# Reading a Nanobody Interface Edit by Edit

The target is UPF0305 protein AW729_06675, from an unclassified Methanosphaera. The binder, a nanobody, covers a surface where helices meet loops: a greasy, partly aromatic groove, a second hydrophobic patch, and a rim of polar and charged side chains. Every structure here is computed, and every verdict on binding is a model's estimate from the predicted interface, not a laboratory measurement.

Target sequence: MLTEGNLTYDQLKEILQEKADEIKLDDLYELSYLFNDDVKYLPDKYGEDYRKSIVQLMIKRYNLLKNDKKSYPGLVDKDEIAKINELLNREFEDKILNKFNIIIIYTGYFLKEPIHPSSSVFAGLKSISYDGENYYCPIKKHHVENENAICKYCIAKEV

Starting binder sequence: EVQLVESGGGLVQPGGSLRLSCTASGMKYSPLAMGWYRQAPGNQRELAATITIDGDINYADSVKGRFTISRDKNTVYLQMNSLKPEDTAVYYCHLARLNNYGFLLFYWGQGTQVTVSS

Co-folded model of the target and the binder:
């Protein structure tokens, strides 16, 4: 639990890095399991490209977090501390995802990127777009009534 | 436990028509996409048609102009006209939905046989 007092971005990064040190090789393997056998019959472009892009991106960001030596001046907003605490204490049905919530925080507050990759990996679904200022996610609107969806922690806007 | 129930397959003569339907159940939220894949004996399963929750449609080149896909919430239909012997296959209903972490999960029906023969 993060304190509701003053918290710097440097302190937040160090807390995330400490939690990242608790992630093991078996956990990274389990993450790949989330992409089940149901993609077996999809064309390589849709199933395999999707699995590769998500898993590779999460592993890349995990390594970026662990190796991040940059200084981040400033204080984390109190409203954002509450949101971060909510995500850190969140329990997903897929328990392995609870260990990777730190990547969602790092992505939004440090990398300032959308949670999902920008490439399209399903026939007919549009990609995340960028207009030079904001990211737009065509999927986010379909989660509006799902209070458990991770999309509320994503910087991308609805289309 | 998502379930897909297909119907509408059968035996028809060349030039005939069939209408497939598939209803998805066991989900809280509507799937992002539904559609049909088909598999002829000895072949890989291939796309026939898909339709997204936003109404975007994709057809395989081999069925364009002859097949029409449509969707009403969790039910998808495939109107198959001008059927040819090469359309003979097991037709599988297919859907994609998001889990709470935003990952796409894919599901398949048990399949319905379509046979186009004299």
């Amino acid at each position: 639990m993060l304190t509701e007092g003053n918290l710097t971005y440097d302190q937040l990064k160090e807390i995330l890095q400490e939690k990242a040190d608790e992630i093991k090789l078996d956990d990274l393997y389990e993450l790949s399991y989330l992409f089940n056998d149901d993609v077996k019959y999809l064309p390589d472009k849709y199933g395999e490209d999707y699995r590769k892009s998500i898993v590779q991106l999460m592993i890349k960001r995990y390594n970026l977090l662990k190796n991040d030596k940059k200084s981040y001046p400033g204080l984390v907003d109190k409203d954002e501390i509450a949101k971060i605490n909510e995500l850190l204490n969140r329990e997903f049905e897929d328990k392995i995802l609870n260990k990777f919530n730190i990547i969602i925080i790092y992505t939004g507050y440090f990398l300032k990127e959308p949670i999902h990759p920008s490439s399209s990996v399903f026939a007919g679904l549009k990609s995340i777009s960028y207009d030079g200022e904001n990211y737009y996610c065509p999927i986010k609107k379909h989660h509006v009534e799902n209070e458990n969806a991770i999309c509320k922690y994503c910087i991308a806007k609805e289309v | 436990e998502v379930q897909l129930v297909e119907s509408g397959g059968g035996l028809v003569q060349p030039g005939g028509s069939l209408r497939l339907s598939c209803t998805a159940s066991g989900m809280k939220y509507s799937p992002l996409a539904m559609g049909w894949y088909r598999q002829a004996p000895g072949n890989q399963r291939e796309l026939a048609a898909t339709i997204t929750i936003d109404g975007d449609i994709n057809y395989a080149d081999s069925v364009k102009g002859r097949f029409t896909i449509s969707r009403d919430k969790n039910t998808v239909y495939l109107q198959m006209n001008s059927l040819k012997p090469e359309d003979t296959a097991v037709y599988y209903c297919h859907l994609a939905r998001l889990n709470n972490y935003g990952f796409l999960l894919f599901y398949w029906g048990q399949g319905t046989q379509v046979t186009v023969s004299s």

Residues are numbered sequentially along each chain shown, not by an antibody scheme. On the target, L34, F35, I54, M58, L97 and F100 line the groove; L42, F122, L125 and I139 form much of the second patch; E93, K141, H142, H143, N146 and N148 lie along the rim. The binder's CDR3 makes most of the starting contacts, with CDR1 and CDR2 beside it. The starting design is the first parent sequence, and each step edits the current parent sequence.

## 1. Y29F + N99D

Problem: Y29 is in CDR1 and N99 in CDR3. What happens if the first loses its hydroxyl and the second gains a negative charge?

Solution: The pair is expected to be a weaker binder, so the parent sequence stays. Y29 lies against the target's N146, and N99 only grazes the target's H143. The model finds no dependable placement for the edited binder, so no new contacts can be read, and the two edits cannot be separated.

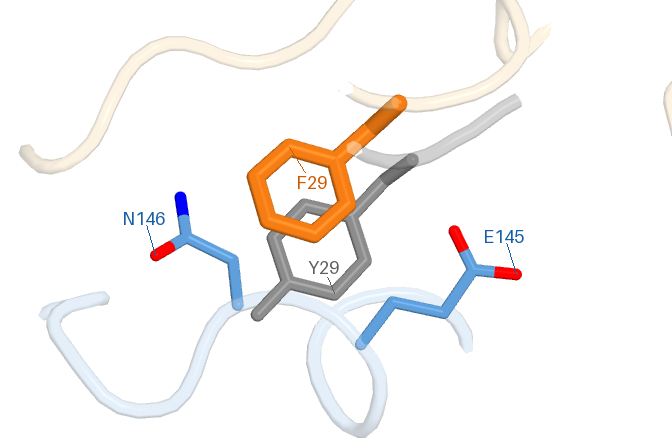
Close-up of Y29F near target residues E145 and N146, with the old side chain gray, the new one orange and the target's residues blue. Dashes in these pictures mark polar contacts in a single prediction; the text counts only contacts that most of the models share.

## 2. Y101I

Problem: Y101 is in CDR3. Can a branched aliphatic side chain replace its aromatic ring?

Solution: Computed binding goes down, and Y101 is kept. Y101 packs against the target's F92, L97 and I150, while I101 has no reliable modelled position. A likely reason is that isoleucine lacks the flat aromatic face that suits these hydrophobic neighbors.

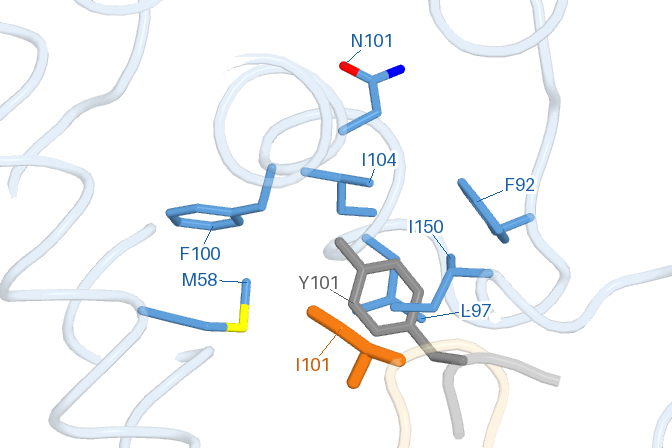
Close-up of Y101I with target residues M58, F92, L97, F100, N101, I104 and I150.

## 3. T52Y + I53N

Problem: Both positions are in CDR2. What follows from a bulky aromatic at 52 and a polar amide at 53?

Solution: This pair is predicted to be damaging, and the parent sequence is unchanged. T52 rests on the target's G124 and L125, and I53 on its H142. The variant's pose is too uncertain to show what replaces them. Added bulk, lost hydrophobicity or both may be at fault.

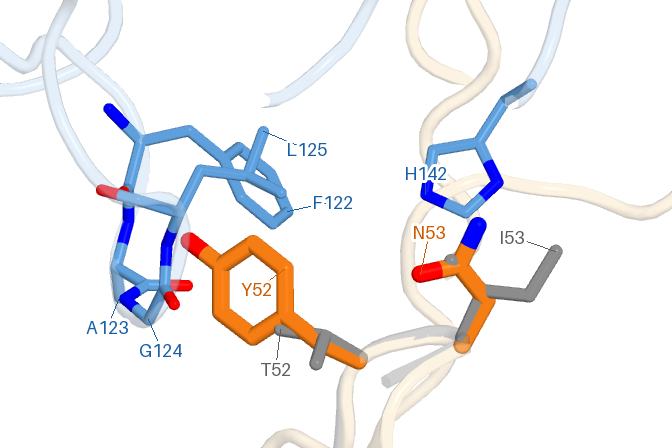
Close-up of T52Y and I53N laid onto the earlier design's pose, with target residues F122, A123, G124, L125 and H142.

## 4. Y101F + F103A

Problem: Two CDR3 aromatics change: one loses a hydroxyl, the other its whole ring. How does the pair fare?

Solution: Predicted affinity is lower, so neither edit is carried forward. Y101 touches the target's F92, L97 and I150, and F103 fills space beside its F35 and I54. The edited loop cannot be placed with confidence. Losing the large ring at 103 is a plausible cause, though the pair does not isolate it.

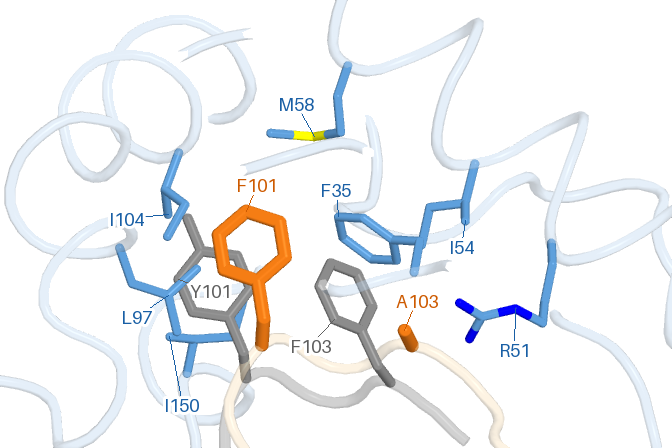
Close-up of Y101F and F103A with target residues F35, R51, I54, M58, L97, I104 and I150.

## 5. Y101F + L104Q

Problem: Y101F appears again, now joined by a neutral amide in place of leucine at CDR3 position 104. Does the new partner matter?

Solution: The pair is predicted to be advantageous and becomes the parent sequence. F101 keeps the target's F92, L97 and I150 and adds M58, F100 and I104. Q104 still packs on the target's Y50 and F122, its backbone still bonds to Y50, and its side chain now hydrogen-bonds to the backbone of V121 and A123. Those polar bonds may contribute to the gain, but the edits arrive together.

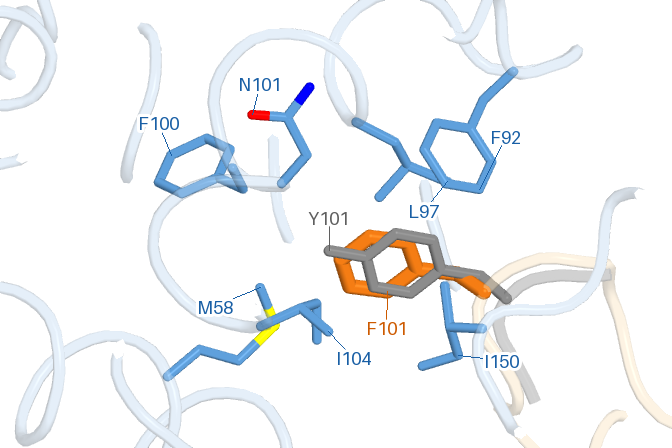
Close-up of Y101F with target residues M58, F92, L97, F100, N101, I104 and I150.

## 6. N100D

Problem: What does a negative charge do in place of the neutral amide at CDR3 position 100?

Solution: Computed binding is about level, so the edit is not adopted. N100 packs on the target's F92 and N148 and hydrogen-bonds to N146, with a backbone bond to I150; D100 retains only the F92 contact. The contact list alone would suggest a loss, and it does not explain why the prediction barely moves.

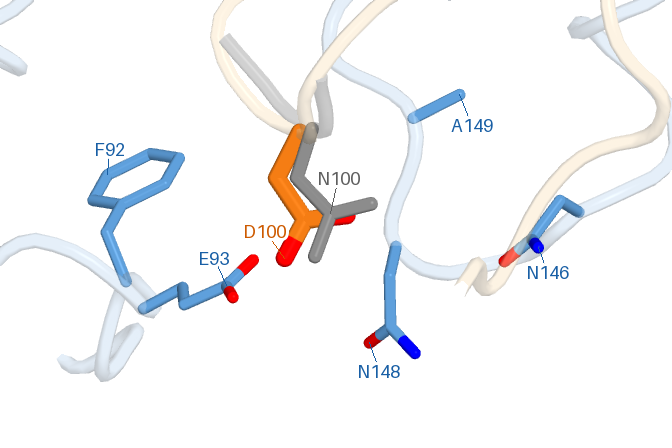
Close-up of N100D with target residues F92, E93, N146, N148 and A149.

## 7. A33F + I53S

Problem: A33 in CDR1 becomes a large aromatic, and I53 in CDR2 a small polar residue. Is the exchange favorable?

Solution: It is expected to be a weaker binder, and the parent sequence remains. F33 now packs on the target's A123, which A33 hardly meets, while S53 trades hydrophobic packing on H142 for a hydrogen bond. Nearby, D54 loses its salt bridge to the target's K126. Serine's loss of greasy surface may contribute, but the pair leaves this open.

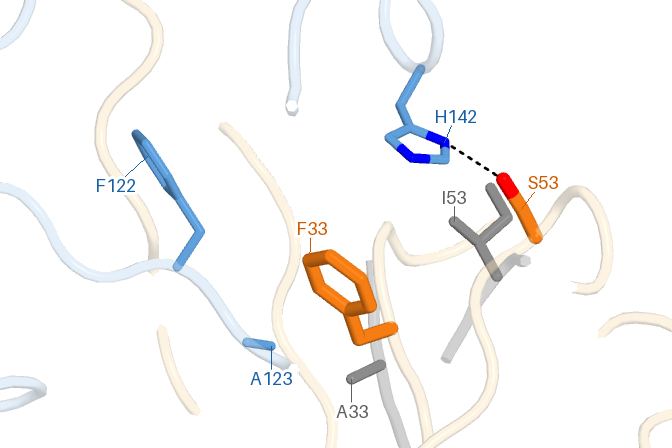
Close-up of A33F and I53S with target residues F122, A123 and H142.

## 8. F103V

Problem: F103 is in CDR3. Will a smaller hydrophobic side chain serve as well?

Solution: No; a predicted loss follows, and F103 is retained. Phenylalanine packs against the target's L34, F35 and I54. Valine keeps F35, drops the other two and meets R51 instead. It is still greasy, so the likely shortfall is size: it fills less of the groove.

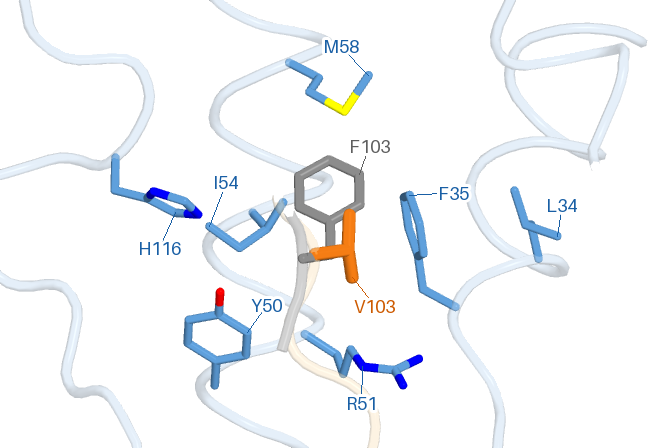
Close-up of F103V with target residues L34, F35, Y50, R51, I54, M58 and H116.

## 9. F101Y

Problem: What if the hydroxyl returns to CDR3 position 101 while Q104 stays?

Solution: Predicted affinity is essentially unchanged, so F101 stays. Y101 gives up the target's M58, F100 and I104 but gains hydrogen bonds to D94 and packing on L34 and N148. Polar gains may offset the lost hydrophobic contact. With either ring performing alike here, the advance in step 5 seems to lean on L104Q, though that edit is never tried alone.

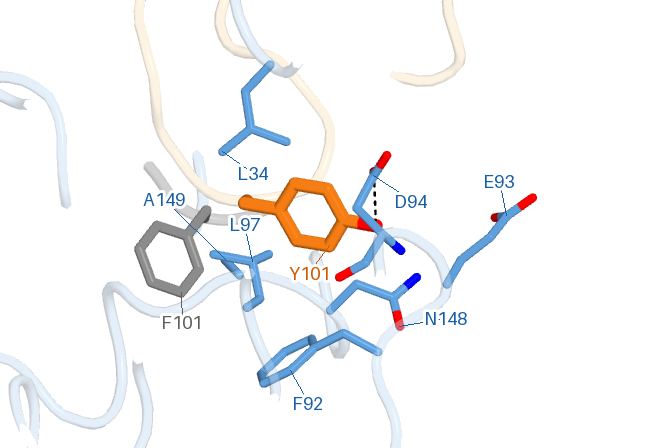
Close-up of F101Y with target residues L34, F92, E93, D94, L97, N148 and A149.

## 10. L32W + G102Y

Problem: Two large aromatics enter, one in CDR1 and one in CDR3. Does more side chain mean better binding?

Solution: Not by this model: the pair is predicted to be damaging and is set aside. W32 extends from the target's I139 to A123, K126, P138 and H142. Y102 adds I115 and I150 while keeping the backbone bond to H116. More contacts accompany a weaker prediction, perhaps because the bulk is costly to fit, and neither edit can be singled out.

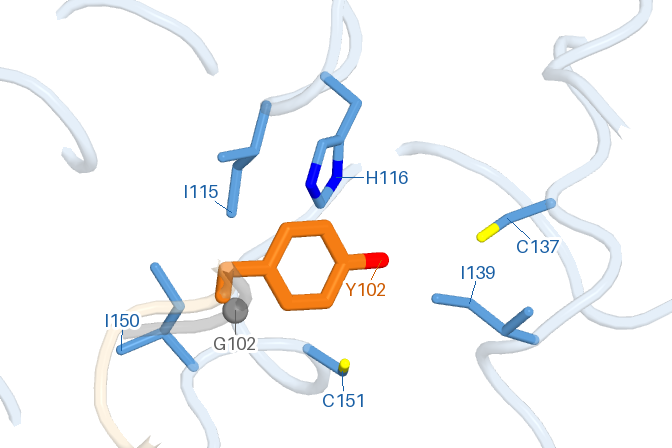
Close-up of G102Y with target residues I115, H116, C137, I139, I150 and C151.

## 11. F103D

Problem: What happens when CDR3 position 103 carries a negative charge instead of a ring?

Solution: Computed binding goes down, and the parent sequence holds. D103 still touches the target's F35 and I54 but loses L34, and neighboring F101 lets go of F92 and F100. A small charged group is a poor match for a hydrophobic groove, which is the probable reason.

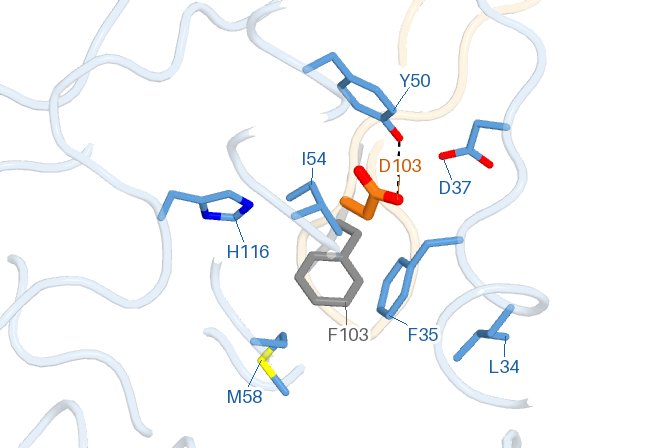
Close-up of F103D with target residues L34, F35, D37, Y50, I54, M58 and H116.

## 12. K28T + Y29L

Problem: In CDR1, a lysine becomes a small polar residue and a tyrosine becomes an aliphatic one. What changes?

Solution: The pair is expected to be a stronger binder and becomes the parent sequence. K28 has no steady contact; T28 hydrogen-bonds to the target's E93, and its backbone bonds to N146. L29 keeps N146 and adds H143 and A149. Elsewhere, R97 gains a salt bridge to E93. The new contacts fit the gain, but its split between the edits is unknown.

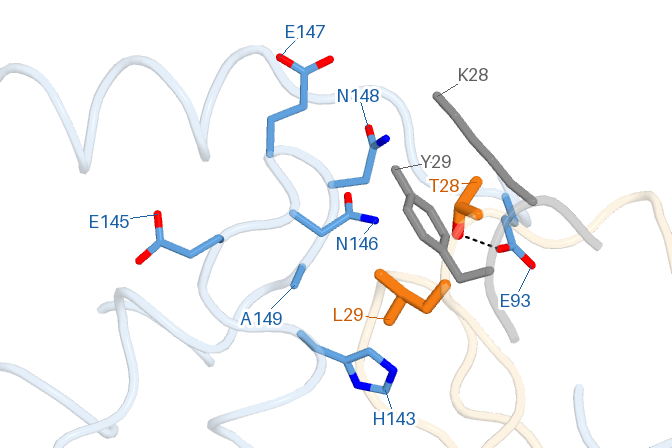
Close-up of Y29L and K28T with target residues E93, H143, E145, N146, E147, N148 and A149.

## 13. L98A

Problem: L98 in CDR3 is trimmed to alanine. How much does this side chain matter?

Solution: A great deal, apparently: a large predicted loss, and L98 stays. Leucine has only light contact with the target's H116, F122, I139 and H143, and alanine keeps just the last two. T28 also loses its bond to E93. Missing hydrophobic bulk is a reasonable explanation, though such light contacts do not fully account for so large a drop.

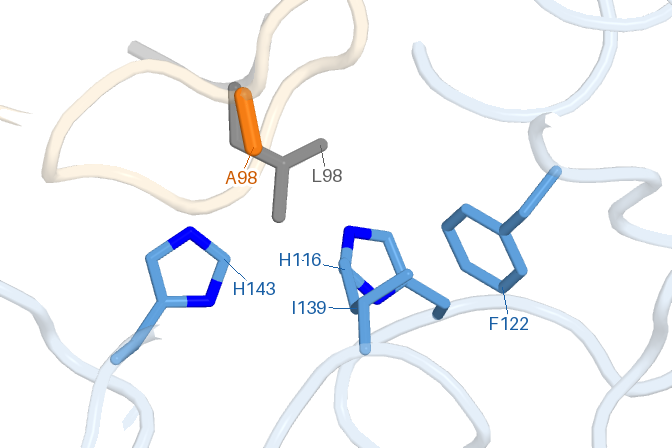
Close-up of L98A with target residues H116, F122, I139 and H143.

## 14. G102L + L105Y

Problem: Two CDR3 positions receive larger side chains. Is the extra reach useful?

Solution: Predicted affinity is lower, and both edits are dropped. L102 adds packing on the target's H116, I150 and C151 and keeps the backbone bond to H116. Y105 retains F35 and adds D37. Again contacts increase while the prediction worsens. Crowding is possible, but the contacts do not show it.

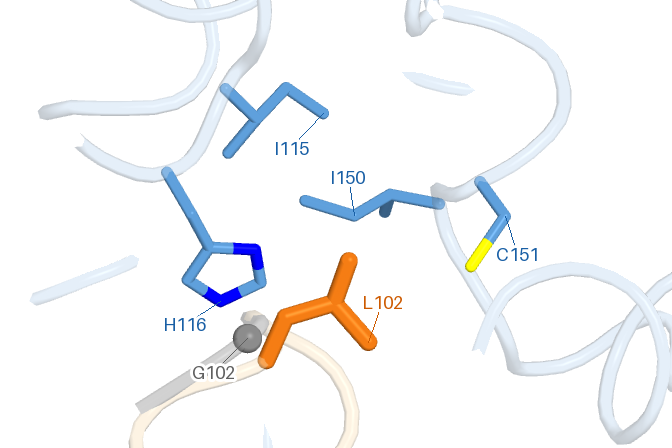
Close-up of G102L with target residues I115, H116, I150 and C151.

## 15. L29P

Problem: Proline, whose ring restricts the backbone, replaces leucine at CDR1 position 29. Can the loop accept it?

Solution: It is predicted to be strongly damaging, so L29 is kept. P29 holds the target's H143 but loses N146 and A149, and neighboring T28 loses its bonds to E93 and N146. Proline's rigidity may disturb the loop as well as shrink the contact.

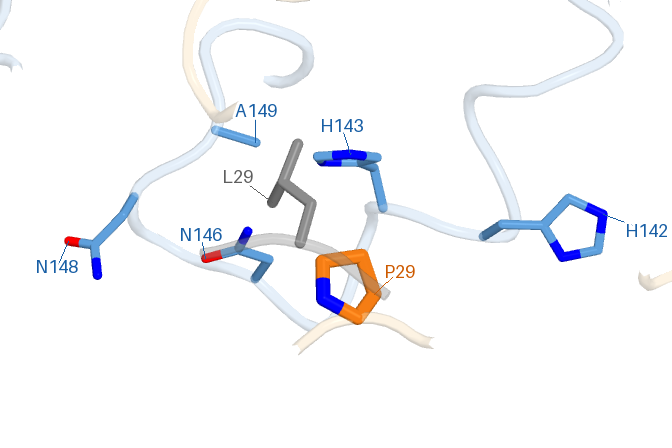
Close-up of L29P with target residues H142, H143, N146, N148 and A149.

## 16. L32I

Problem: At CDR1 position 32, isoleucine has the same number of atoms as leucine but branches differently. Does shape alone register?

Solution: Yes, as a predicted gain, and I32 joins the parent sequence. Both side chains pack on the target's F122 and I139. Around them, T52 gains G124 and L125, while D54 and D56 lose salt bridges to K126. A better fit of the branched shape is possible, but these mixed changes do not settle it.

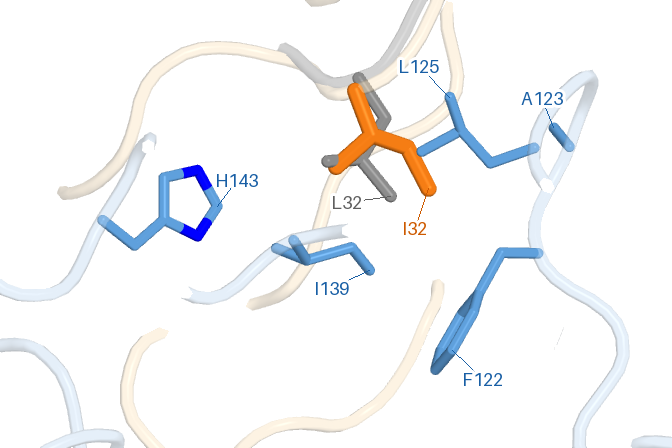
Close-up of L32I with target residues F122, A123, L125, I139 and H143.

## 17. N100S + Q104E

Problem: In CDR3, an amide shrinks to serine at 100 and another becomes a charged acid at 104. What do the two do together?

Solution: Computed binding falls sharply, and neither edit is kept. S100 loses packing on the target's E93 and N148. E104 gains a hydrogen bond to Y46 but gives up Q104's side-chain bonds to the backbone of V121 and A123. Swapping a neutral amide for a charge may hurt, but the shares of the loss cannot be divided.

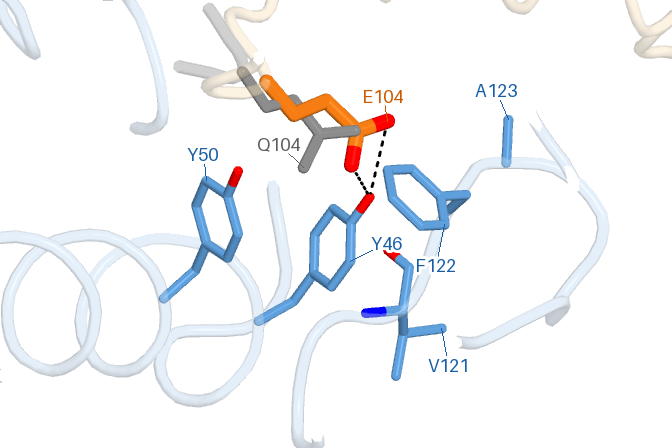
Close-up of Q104E with target residues Y46, Y50, V121, F122 and A123.

## The best design

The overall best is the parent sequence left by step 16. It carries K28T, Y29L, L32I, Y101F and L104Q, and is predicted to bind far more strongly than the starting design.

Final binder sequence: EVQLVESGGGLVQPGGSLRLSCTASGMTLSPIAMGWYRQAPGNQRELAATITIDGDINYADSVKGRFTISRDKNTVYLQMNSLKPEDTAVYYCHLARLNNFGFQLFYWGQGTQVTVSS

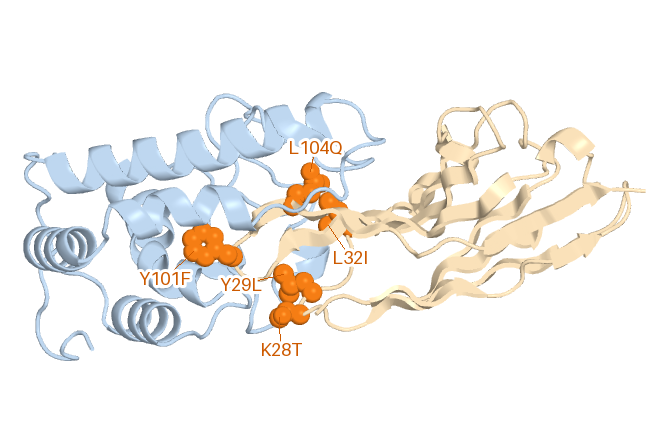
The whole final complex, with the target pale blue, the binder pale orange and the side chains that differ from the start as orange spheres.

## What this target wants from a binder

The predictions favor a CDR3 that fills the hydrophobic groove. Position 103 wants a full phenylalanine: valine and aspartate each fall short alone, and alanine does so in a pair. Position 101 wants an aromatic ring, with phenylalanine and tyrosine nearly equal and isoleucine worse. Position 98 wants leucine's bulk, even though its contacts look light.

Beside the groove, a neutral amide at 104 can reach the target's backbone at V121 and A123. Glutamine arrives in a winning pair and glutamate in a losing one, so the preference is likely but not isolated. Position 100 is less clear: aspartate is tolerated, while serine is tested only within a losing pair.

In CDR1, the predictions favor threonine at 28 with leucine at 29, near E93, N146 and A149, and they disfavor proline at 29. Position 32 prefers isoleucine to leucine. In CDR2, isoleucine at 53 sits well on H142; both polar replacements lose, but always with a partner.

What to avoid is charge or missing volume in the groove, and bulk added merely to collect contacts. Larger residues at 102 lose twice, each time in a pair, so glycine is the safer choice there, not a proven need.